Researcher: The target is a type II toxin-antitoxin system RelE/ParE family toxin from Nostoc sp.

Target sequence: MNTQYLTSFLKDIKALKSTPHFESIKVLAFEEIPNTLSFTEITNIKKLKGYDNAYRIKIGNYRIGIIFDGETIIF

Starting antibody Fv: VH: QVHLVQSGAEVKEPGSSVTVSCKASGGIFELFHISWVRQAPGQGLEWMGGILIIVEWITSAQRFQGRVTFTADESTTTVYMDLSSLRSDDTAVYYCARLMAKLNPYGTLQLLGALDSWGQGTLVTVSS VL: EIVMTQSPATLSLSSGERATLSCRASRSVESWLAWYQQKPGQAPRLLIYDASTRATGFSARFAGSGSGTEFTLTISSLQSEDSAIYYCQQSLSLEDITFGQGTKVEIK

In silico complex, binder last:
Amino acid sequence: MNTQYLTSFLKDIKALKSTPHFESIKVLAFEEIPNTLSFTEITNIKKLKGYDNAYRIKIGNYRIGIIFDGETIIF
Amino acid sequence: QVHLVQSGAEVKEPGSSVTVSCKASGGIFELFHISWVRQAPGQGLEWMGGILIIVEWITSAQRFQGRVTFTADESTTTVYMDLSSLRSDDTAVYYCARLMAKLNPYGTLQLLGALDSWGQGTLVTVSS
Amino acid sequence: EIVMTQSPATLSLSSGERATLSCRASRSVESWLAWYQQKPGQAPRLLIYDASTRATGFSARFAGSGSGTEFTLTISSLQSEDSAIYYCQQSLSLEDITFGQGTKVEIK
């Protein structure tokens, strides 16, 4: 999957440096999602009500917002 | 224009460790992904791994896992590669290089897999 | 690990000839392929990215093509300054980057 990252998302991850989910969020964002062959294979994902193409992925106590335009996932 | 300047040549004993530094300028340092590539004398290029600085996303080639570490110091805009348990076949020129990146007008970063800026290289010689 | 295999190992041609360098991946890398030029005593220099997009500073004599597992670098009229070693590199995944072993281009 093609991925792009808002600089605000990158700064949010940086701020989580001392938390237990820091590593798993990085693996999800930079390894698991980019290596996924199709959007339908993504687990723990839910469409956000009232928004076009917006979803969230749950990881522990965190929810990661993404936009999918049919080709690219934007974090 | 991104510029990468590396530390000077080193001569090391087997079993020791080496640190090579890579000072960056000409961009937003924390958004860089810095890769490391080595080249033994008369040999080809070998990717070792790298670091996406802002989030400390670190990867390494499987053959170097457990021996190589990457760190970054934002205050000096410098990335470090540490290679431990040196052997004579670690004698090589070590390059740092930046992954090409697009920063789109809407504030998104896209990493492309090509290495568009290279340091001058650092010769590390491991005596036998 | 994706193995990149380049051929020929050495290409020795006269000035003005067309050079054709091959790069083969052990599995599809889509279009995530780059080419580098390296002259003696120098760092590699990015020449082509995305299989066919020429980097700034290289003449239109250099052309990249291919996708999937087979890629070609063509130098349409070989010049003396093109004498170098050329490497292909795949980046299908940013945690597993690999280079080919190189093709040396010489001018007779």

Modeller: All the structures and binding outcomes here come from computational prediction, not measurement.

Researcher: I'll number each chain sequentially, with H: for heavy, L: for light and no prefix for target residues. What happens with H:Leu52→Glu, H:Val55→Thr, H:Glu56→Asp and H:Asn104→Ser together?

Modeller: That mutant is expected to be a much weaker binder. In the starting pose, CDR-H2 covers a hydrophobic patch: H:Leu52 rests on Phe30, and H:Val55 on Leu10, Ile13, Lys26 and Phe30. Beside them, H:Glu56 forms a salt bridge with Lys17.

The mutant docks differently. H:Glu52 pairs with Arg56 and Arg63, H:Thr55 meets Lys46 and Arg56, and H:Asp56 pairs with Lys49. In CDR-H3, H:Ser104 hydrogen-bonds to Asp12, where the asparagine reached Gln4. The more polar CDR-H2 probably suits the original patch poorly.

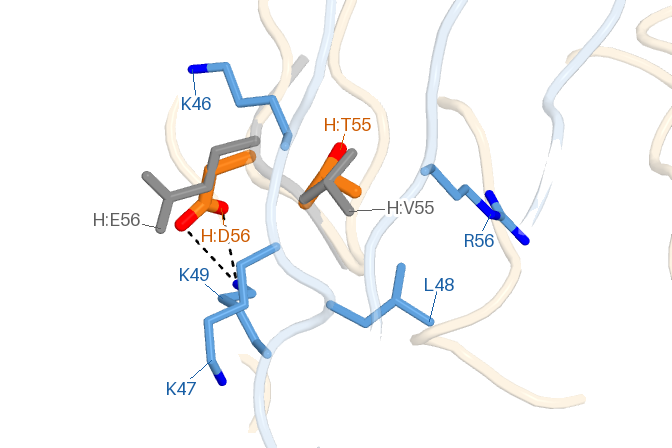
H:Val55→Thr and H:Glu56→Asp near target Lys46, Lys49 and Arg56, with the old binder laid onto the new pose, old side chains gray, new ones orange and target residues blue. In every panel, a dashed line is a polar contact in that particular model; the text goes by what most predictions agree on, which may be fewer bonds.

Researcher: What about H:Leu31→Val with H:Leu109→Gly?

Modeller: A far weaker binder is expected, and no reliable pose emerges. In the parent sequence, H:Leu31 of CDR-H1 touches Thr7, while H:Leu109 of CDR-H3 pairs its backbone with Tyr5 and lays its side chain on Leu10. Valine has less reach, and glycine removes the side chain and loosens the backbone. Either could contribute.

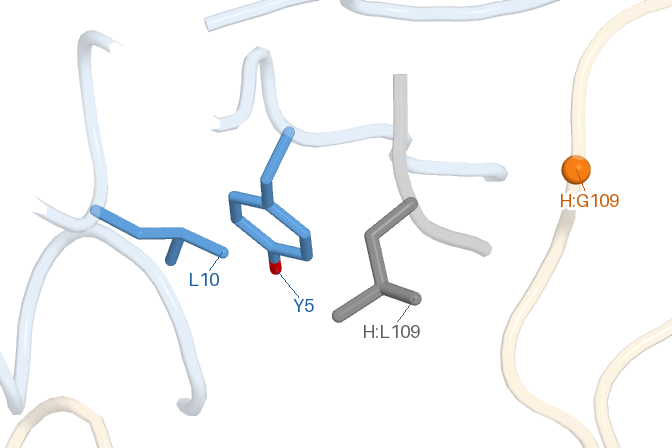
H:Leu109→Gly beside target Tyr5 and Leu10, with the mutant laid onto the earlier design's pose.

Researcher: And H:Thr108→Val with L:Glu95→Arg?

Modeller: Predicted binding is about the same, so the parent sequence stays. H:Thr108 hydrogen-bonds to Gln4 and lies against the strand from Gln4 to Leu6. Valine gives up that bond and the Tyr5 contact but reaches Ile74. In CDR-L3, arginine turns a like-charge encounter with Glu31 into a salt bridge, while dropping the hydrogen bond to Asn35. H:Asn104 also lets go of Gln4, and H:Leu109 of Leu10, so gains and losses may cancel.

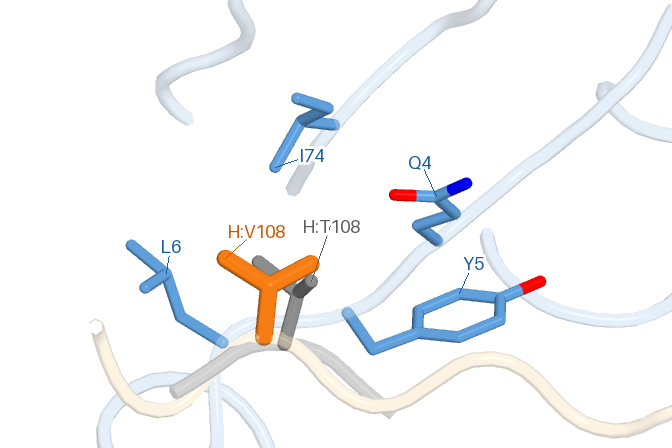
H:Thr108→Val with target Gln4, Tyr5, Leu6 and Ile74.

Researcher: How does H:Trp57→Tyr with H:Gly107→Leu fare?

Modeller: It is expected to be a weaker binder. H:Trp57, in CDR-H2, lies against Phe30 and Glu31 and hydrogen-bonds to the latter. Tyrosine does the same and also touches Lys26. H:Leu107 keeps the glycine's backbone bond to Thr7, without adding a contact. The contacts don't explain the decline.

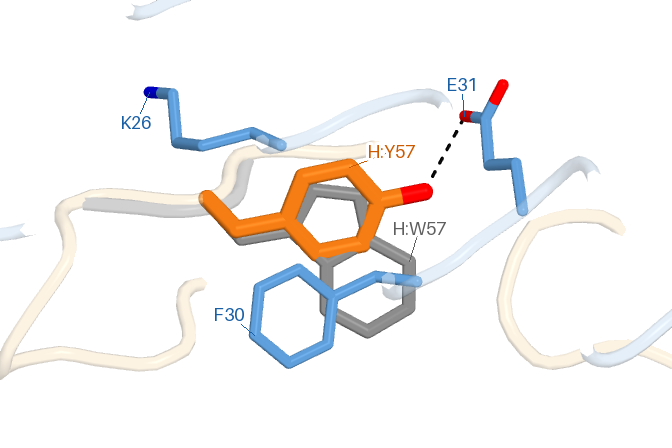
H:Trp57→Tyr with target Lys26, Phe30 and Glu31.

Researcher: Take H:Trp57→Phe, H:Tyr106→Phe, H:Thr108→Ile and H:Gln110→Glu.

Modeller: This combination is expected to bind much more weakly, with no dependable placement on the target. Phenylalanine cannot donate the tryptophan's hydrogen bond to Glu31, and isoleucine cannot make the threonine's to Gln4. H:Tyr106, which only grazes Leu6, loses its hydroxyl, and H:Glu110 brings a charge where glutamine rested against Gln4. The blame can't be assigned to any one mutation.

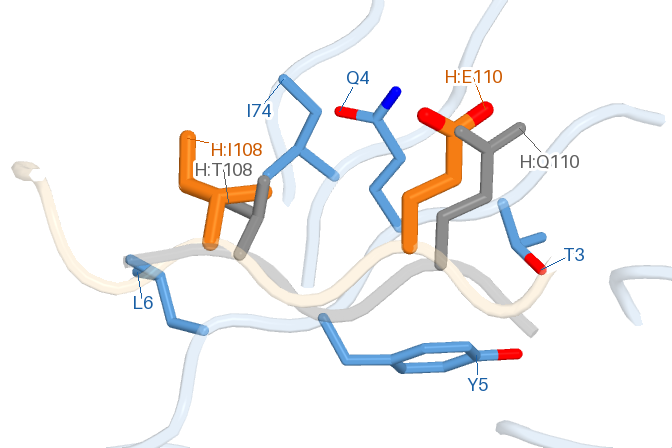
H:Thr108→Ile and H:Gln110→Glu with target Thr3, Gln4, Tyr5, Leu6 and Ile74.

Researcher: What do H:Leu52→Phe and H:Gly107→Met do?

Modeller: They leave expected binding roughly unchanged, and neither is kept. The larger H:Phe52 stays on Phe30 and extends to Leu10, but nearby H:Val55 loses its packing and backbone hydrogen bond with Lys26, which may offset that. H:Met107 simply preserves the backbone bond to Thr7.

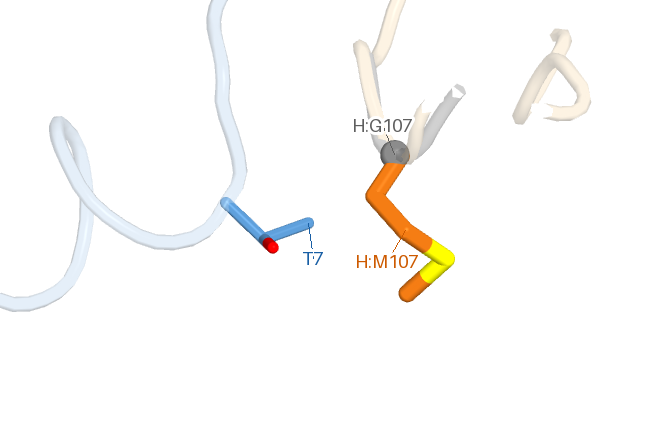
H:Gly107→Met beside target Thr7.

Researcher: And H:Thr108→Ile paired with L:Glu95→Gln?

Modeller: This mutant is expected to be a stronger binder, and it becomes the parent sequence. H:Ile108 trades the hydrogen bond to Gln4 and the Tyr5 contact for nonpolar packing across Gln4, Leu6 and Ile74. L:Gln95 removes the negative charge beside Glu31 and hydrogen-bonds to it, while still bonding to Asn35. The H:Asn104 bond to Gln4 and the H:Leu109 contact with Leu10 disappear, as they did with valine and arginine here. Relieving repulsion while keeping Asn35 engaged plausibly helps, though the bulkier isoleucine may too.

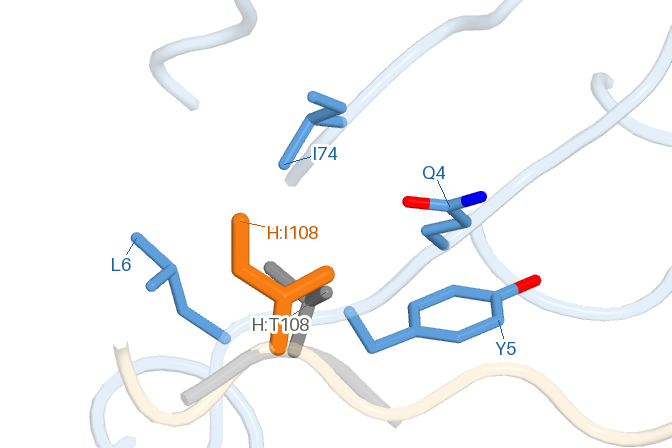
H:Thr108→Ile with target Gln4, Tyr5, Leu6 and Ile74.

Researcher: What follows from H:His33→Tyr with L:Gln95→Glu?

Modeller: Expect a much weaker binder. L:Glu95 still reaches Asn35, but it again sets an acid against Glu31, in place of a hydrogen bond. That fits a preference for the neutral amide. However, H:Tyr33 could also be costly: like the histidine, it has no lasting target contact, but it might disturb the surrounding loops.

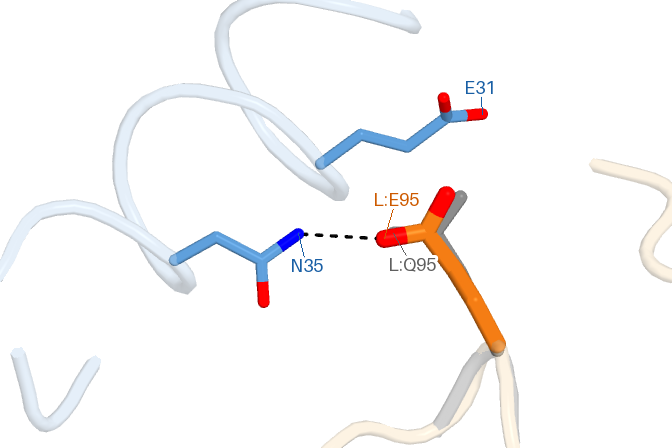
L:Gln95→Glu with target Glu31 and Asn35.

Researcher: How about H:Leu52→Ile and H:Ile54→Leu?

Modeller: The pair is expected to make a far weaker binder, and the model cannot settle on a pose. In the parent sequence, H:Leu52 meets Phe30, and H:Ile54 fits against Leu10, Lys11 and Lys14 on a helix. These mutations preserve size and hydrophobicity but move the branch points, which suggests that side-chain shape matters at one or both positions.

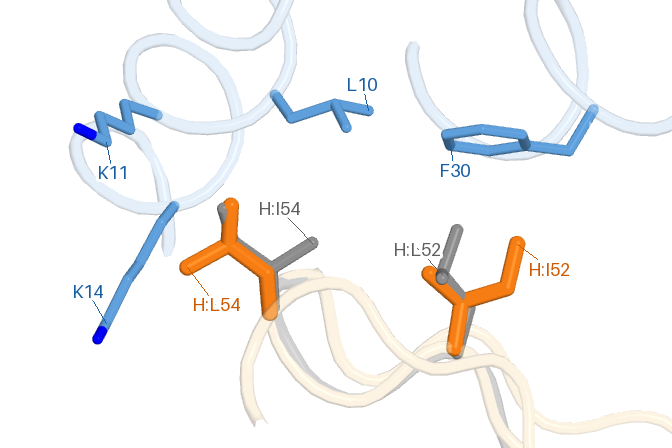
H:Ile54→Leu and H:Leu52→Ile with target Leu10, Lys11, Lys14 and Phe30.

Researcher: Consider H:Leu31→Tyr, H:Gly107→Asp, H:Ala114→Pro and H:Asp116→Glu.

Modeller: Together they are expected to give a stronger binder, and all are carried forward. H:Tyr31 rests on Thr7 as leucine did. H:Asp107 keeps the backbone pairing with Thr7, exchanging a further hydrogen bond for packing against it, and H:Leu109 regains Leu10. H:Pro114 and H:Glu116, like their predecessors, make no steady target contact. Proline might stiffen CDR-H3, but no mutation's share is isolated.

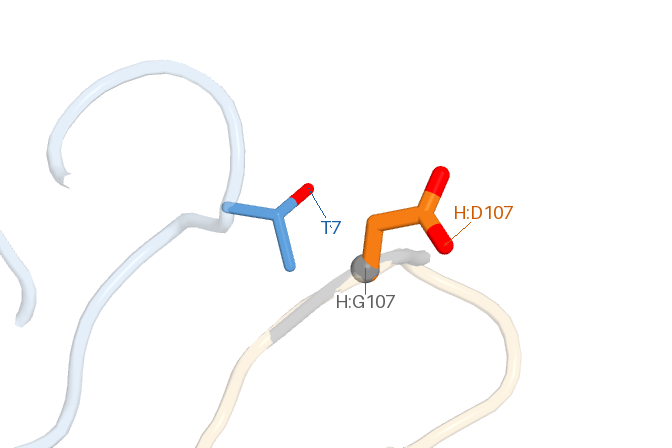
H:Gly107→Asp beside target Thr7.

Researcher: And H:His33→Arg with H:Asp107→Ser?

Modeller: A stronger binder is again expected, making this the parent sequence. H:Ser107 retains the backbone pairing and swaps the aspartate's packing on Thr7 for added hydrogen bonding. Around it, H:Tyr106 gains a backbone bond to Thr7, H:Leu103 settles on Gln4, and H:Gln110 leaves Gln4 to hydrogen-bond with Asn2. Meanwhile H:Ile108 loses Ile74, and L:Gln95 loses its bond to Glu31. CDR-H3 seems to sit more favorably along the target's N-terminal stretch. H:Arg33 makes no persistent target contact, so any help from it is probably indirect.

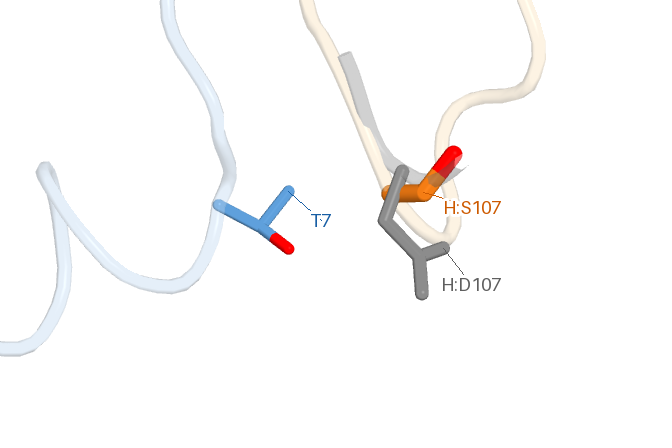
H:Asp107→Ser beside target Thr7.

Researcher: What about H:Ser107→Gly with H:Leu111→Ile?

Modeller: That one is expected to be a weaker binder. Glycine preserves the serine's hydrogen bonding to Thr7, but H:Ile111 fails to hold the leucine's contacts with Tyr5 and Phe30. The recent contacts of H:Leu103, H:Tyr106 and H:Gln110 go too. H:Ile108 returns to Ile74, H:Gln110 returns to Gln4, and L:Ser93 bonds to Asn35, evidently without compensating. Lost packing on the aromatic rings is a likely cause, though glycine's flexibility may contribute.

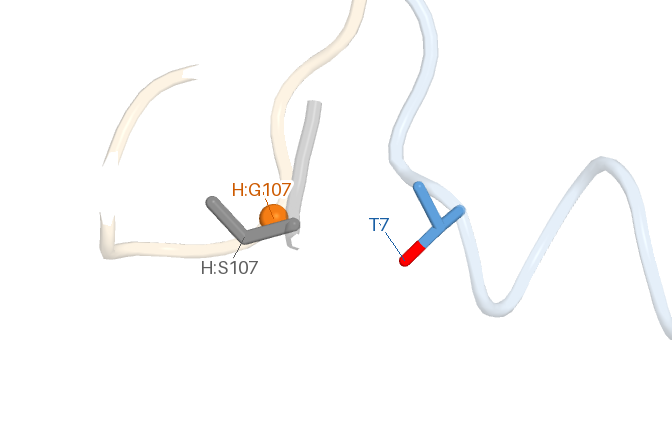
H:Ser107→Gly beside target Thr7.

Researcher: How do H:Tyr31→Phe and H:Leu52→Glu turn out?

Modeller: They are expected to yield a much weaker binder, lacking any convincing pose. In the current parent sequence, H:Tyr31 touches Thr7 and hydrogen-bonds to Lys11, and phenylalanine has no hydroxyl for that bond. H:Glu52 puts a charge where leucine covers Phe30. I suspect the glutamate more, since both mutants containing it lose the original pose, though neither tests it alone.

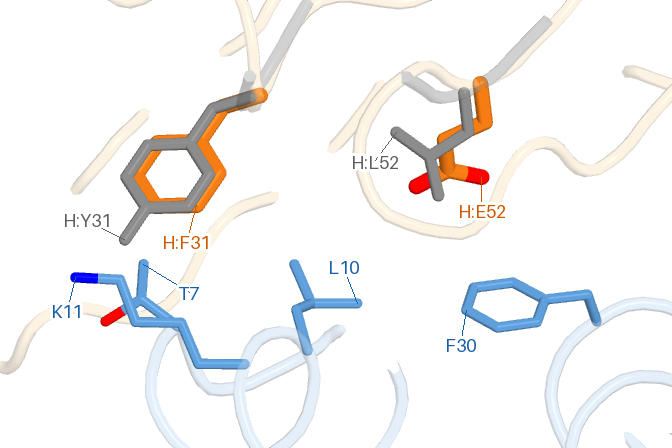
H:Tyr31→Phe and H:Leu52→Glu with target Thr7, Leu10, Lys11 and Phe30.

Researcher: And H:Tyr106→Val with H:Leu109→Ile?

Modeller: The expectation is a weaker binder. H:Val106 keeps the backbone bond to Thr7. H:Ile109 keeps the pairing with Tyr5 and the packing on Leu10, and also touches Thr7. The contacts offer no clear reason, although both new residues branch close to the backbone and might strain the loop.

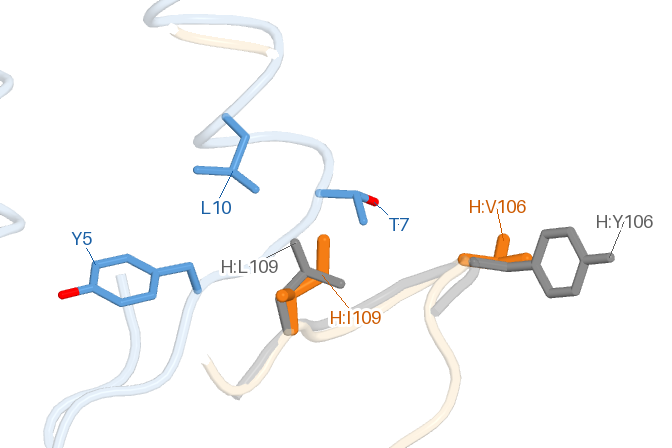
H:Leu109→Ile and H:Tyr106→Val with target Tyr5, Thr7 and Leu10.

Researcher: What about H:Tyr31→Leu with L:Ser31→Thr?

Modeller: It is expected to be a comparable binder, so the parent sequence stands. H:Leu31 still rests on Thr7 but cannot hydrogen-bond to Lys11. In CDR-L1, neither serine nor threonine steadily touches the target. The Lys11 bond therefore looks dispensable, which strengthens the suspicion against H:Glu52.

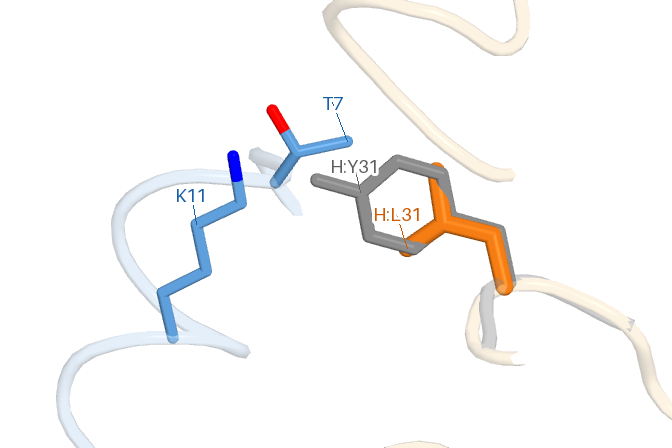
H:Tyr31→Leu with target Thr7 and Lys11.

Researcher: Which design comes out best overall?

Modeller: The one carrying H:Leu31→Tyr, H:His33→Arg, H:Gly107→Ser, H:Thr108→Ile, H:Ala114→Pro, H:Asp116→Glu and L:Glu95→Gln. It is expected to be a much stronger binder than the starting antibody, and its interface is predicted with confidence.

Final sequence: VH: QVHLVQSGAEVKEPGSSVTVSCKASGGIFEYFRISWVRQAPGQGLEWMGGILIIVEWITSAQRFQGRVTFTADESTTTVYMDLSSLRSDDTAVYYCARLMAKLNPYSILQLLGPLESWGQGTLVTVSS VL: EIVMTQSPATLSLSSGERATLSCRASRSVESWLAWYQQKPGQAPRLLIYDASTRATGFSARFAGSGSGTEFTLTISSLQSEDSAIYYCQQSLSLQDITFGQGTKVEIK

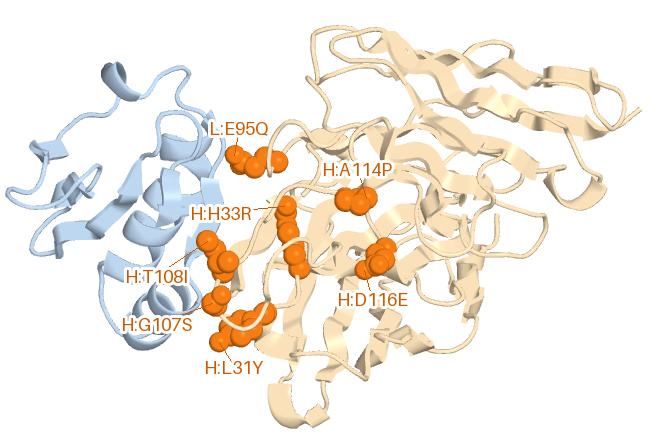
The whole final complex, with the target pale blue, the binder pale orange and side chains that differ from the start as orange spheres.

Researcher: So what does this target want from a binder?

Modeller: The predictions favor well-fitted hydrophobic side chains over Leu10, Ile13 and Phe30, supplied by H:Leu52, H:Ile54, H:Val55 and H:Trp57, with L:Leu94 covering Phe30 and Pro34. Acids belong at the rim, where H:Glu30 and H:Glu74 meet Lys14, and H:Glu56 meets Lys17.

They also favor CDR-H3 pairing its backbone with Tyr5 and Thr7. The best arrangement has a small polar serine at H:107, isoleucine at H:108 over Gln4 and Leu6, and leucines at H:109 and H:111 against Leu10, Tyr5 and Phe30. Near Glu31 and Asn35, a neutral hydrogen-bonding glutamine at L:95 is preferred, while H:31 accepts tyrosine or leucine against Thr7.

Mutations come in groups here, so individual preferences remain inferences. Still, the predictions argue against charge on the Phe30 patch, an acid facing Glu31, glycine at H:109, and treating leucine and isoleucine as interchangeable.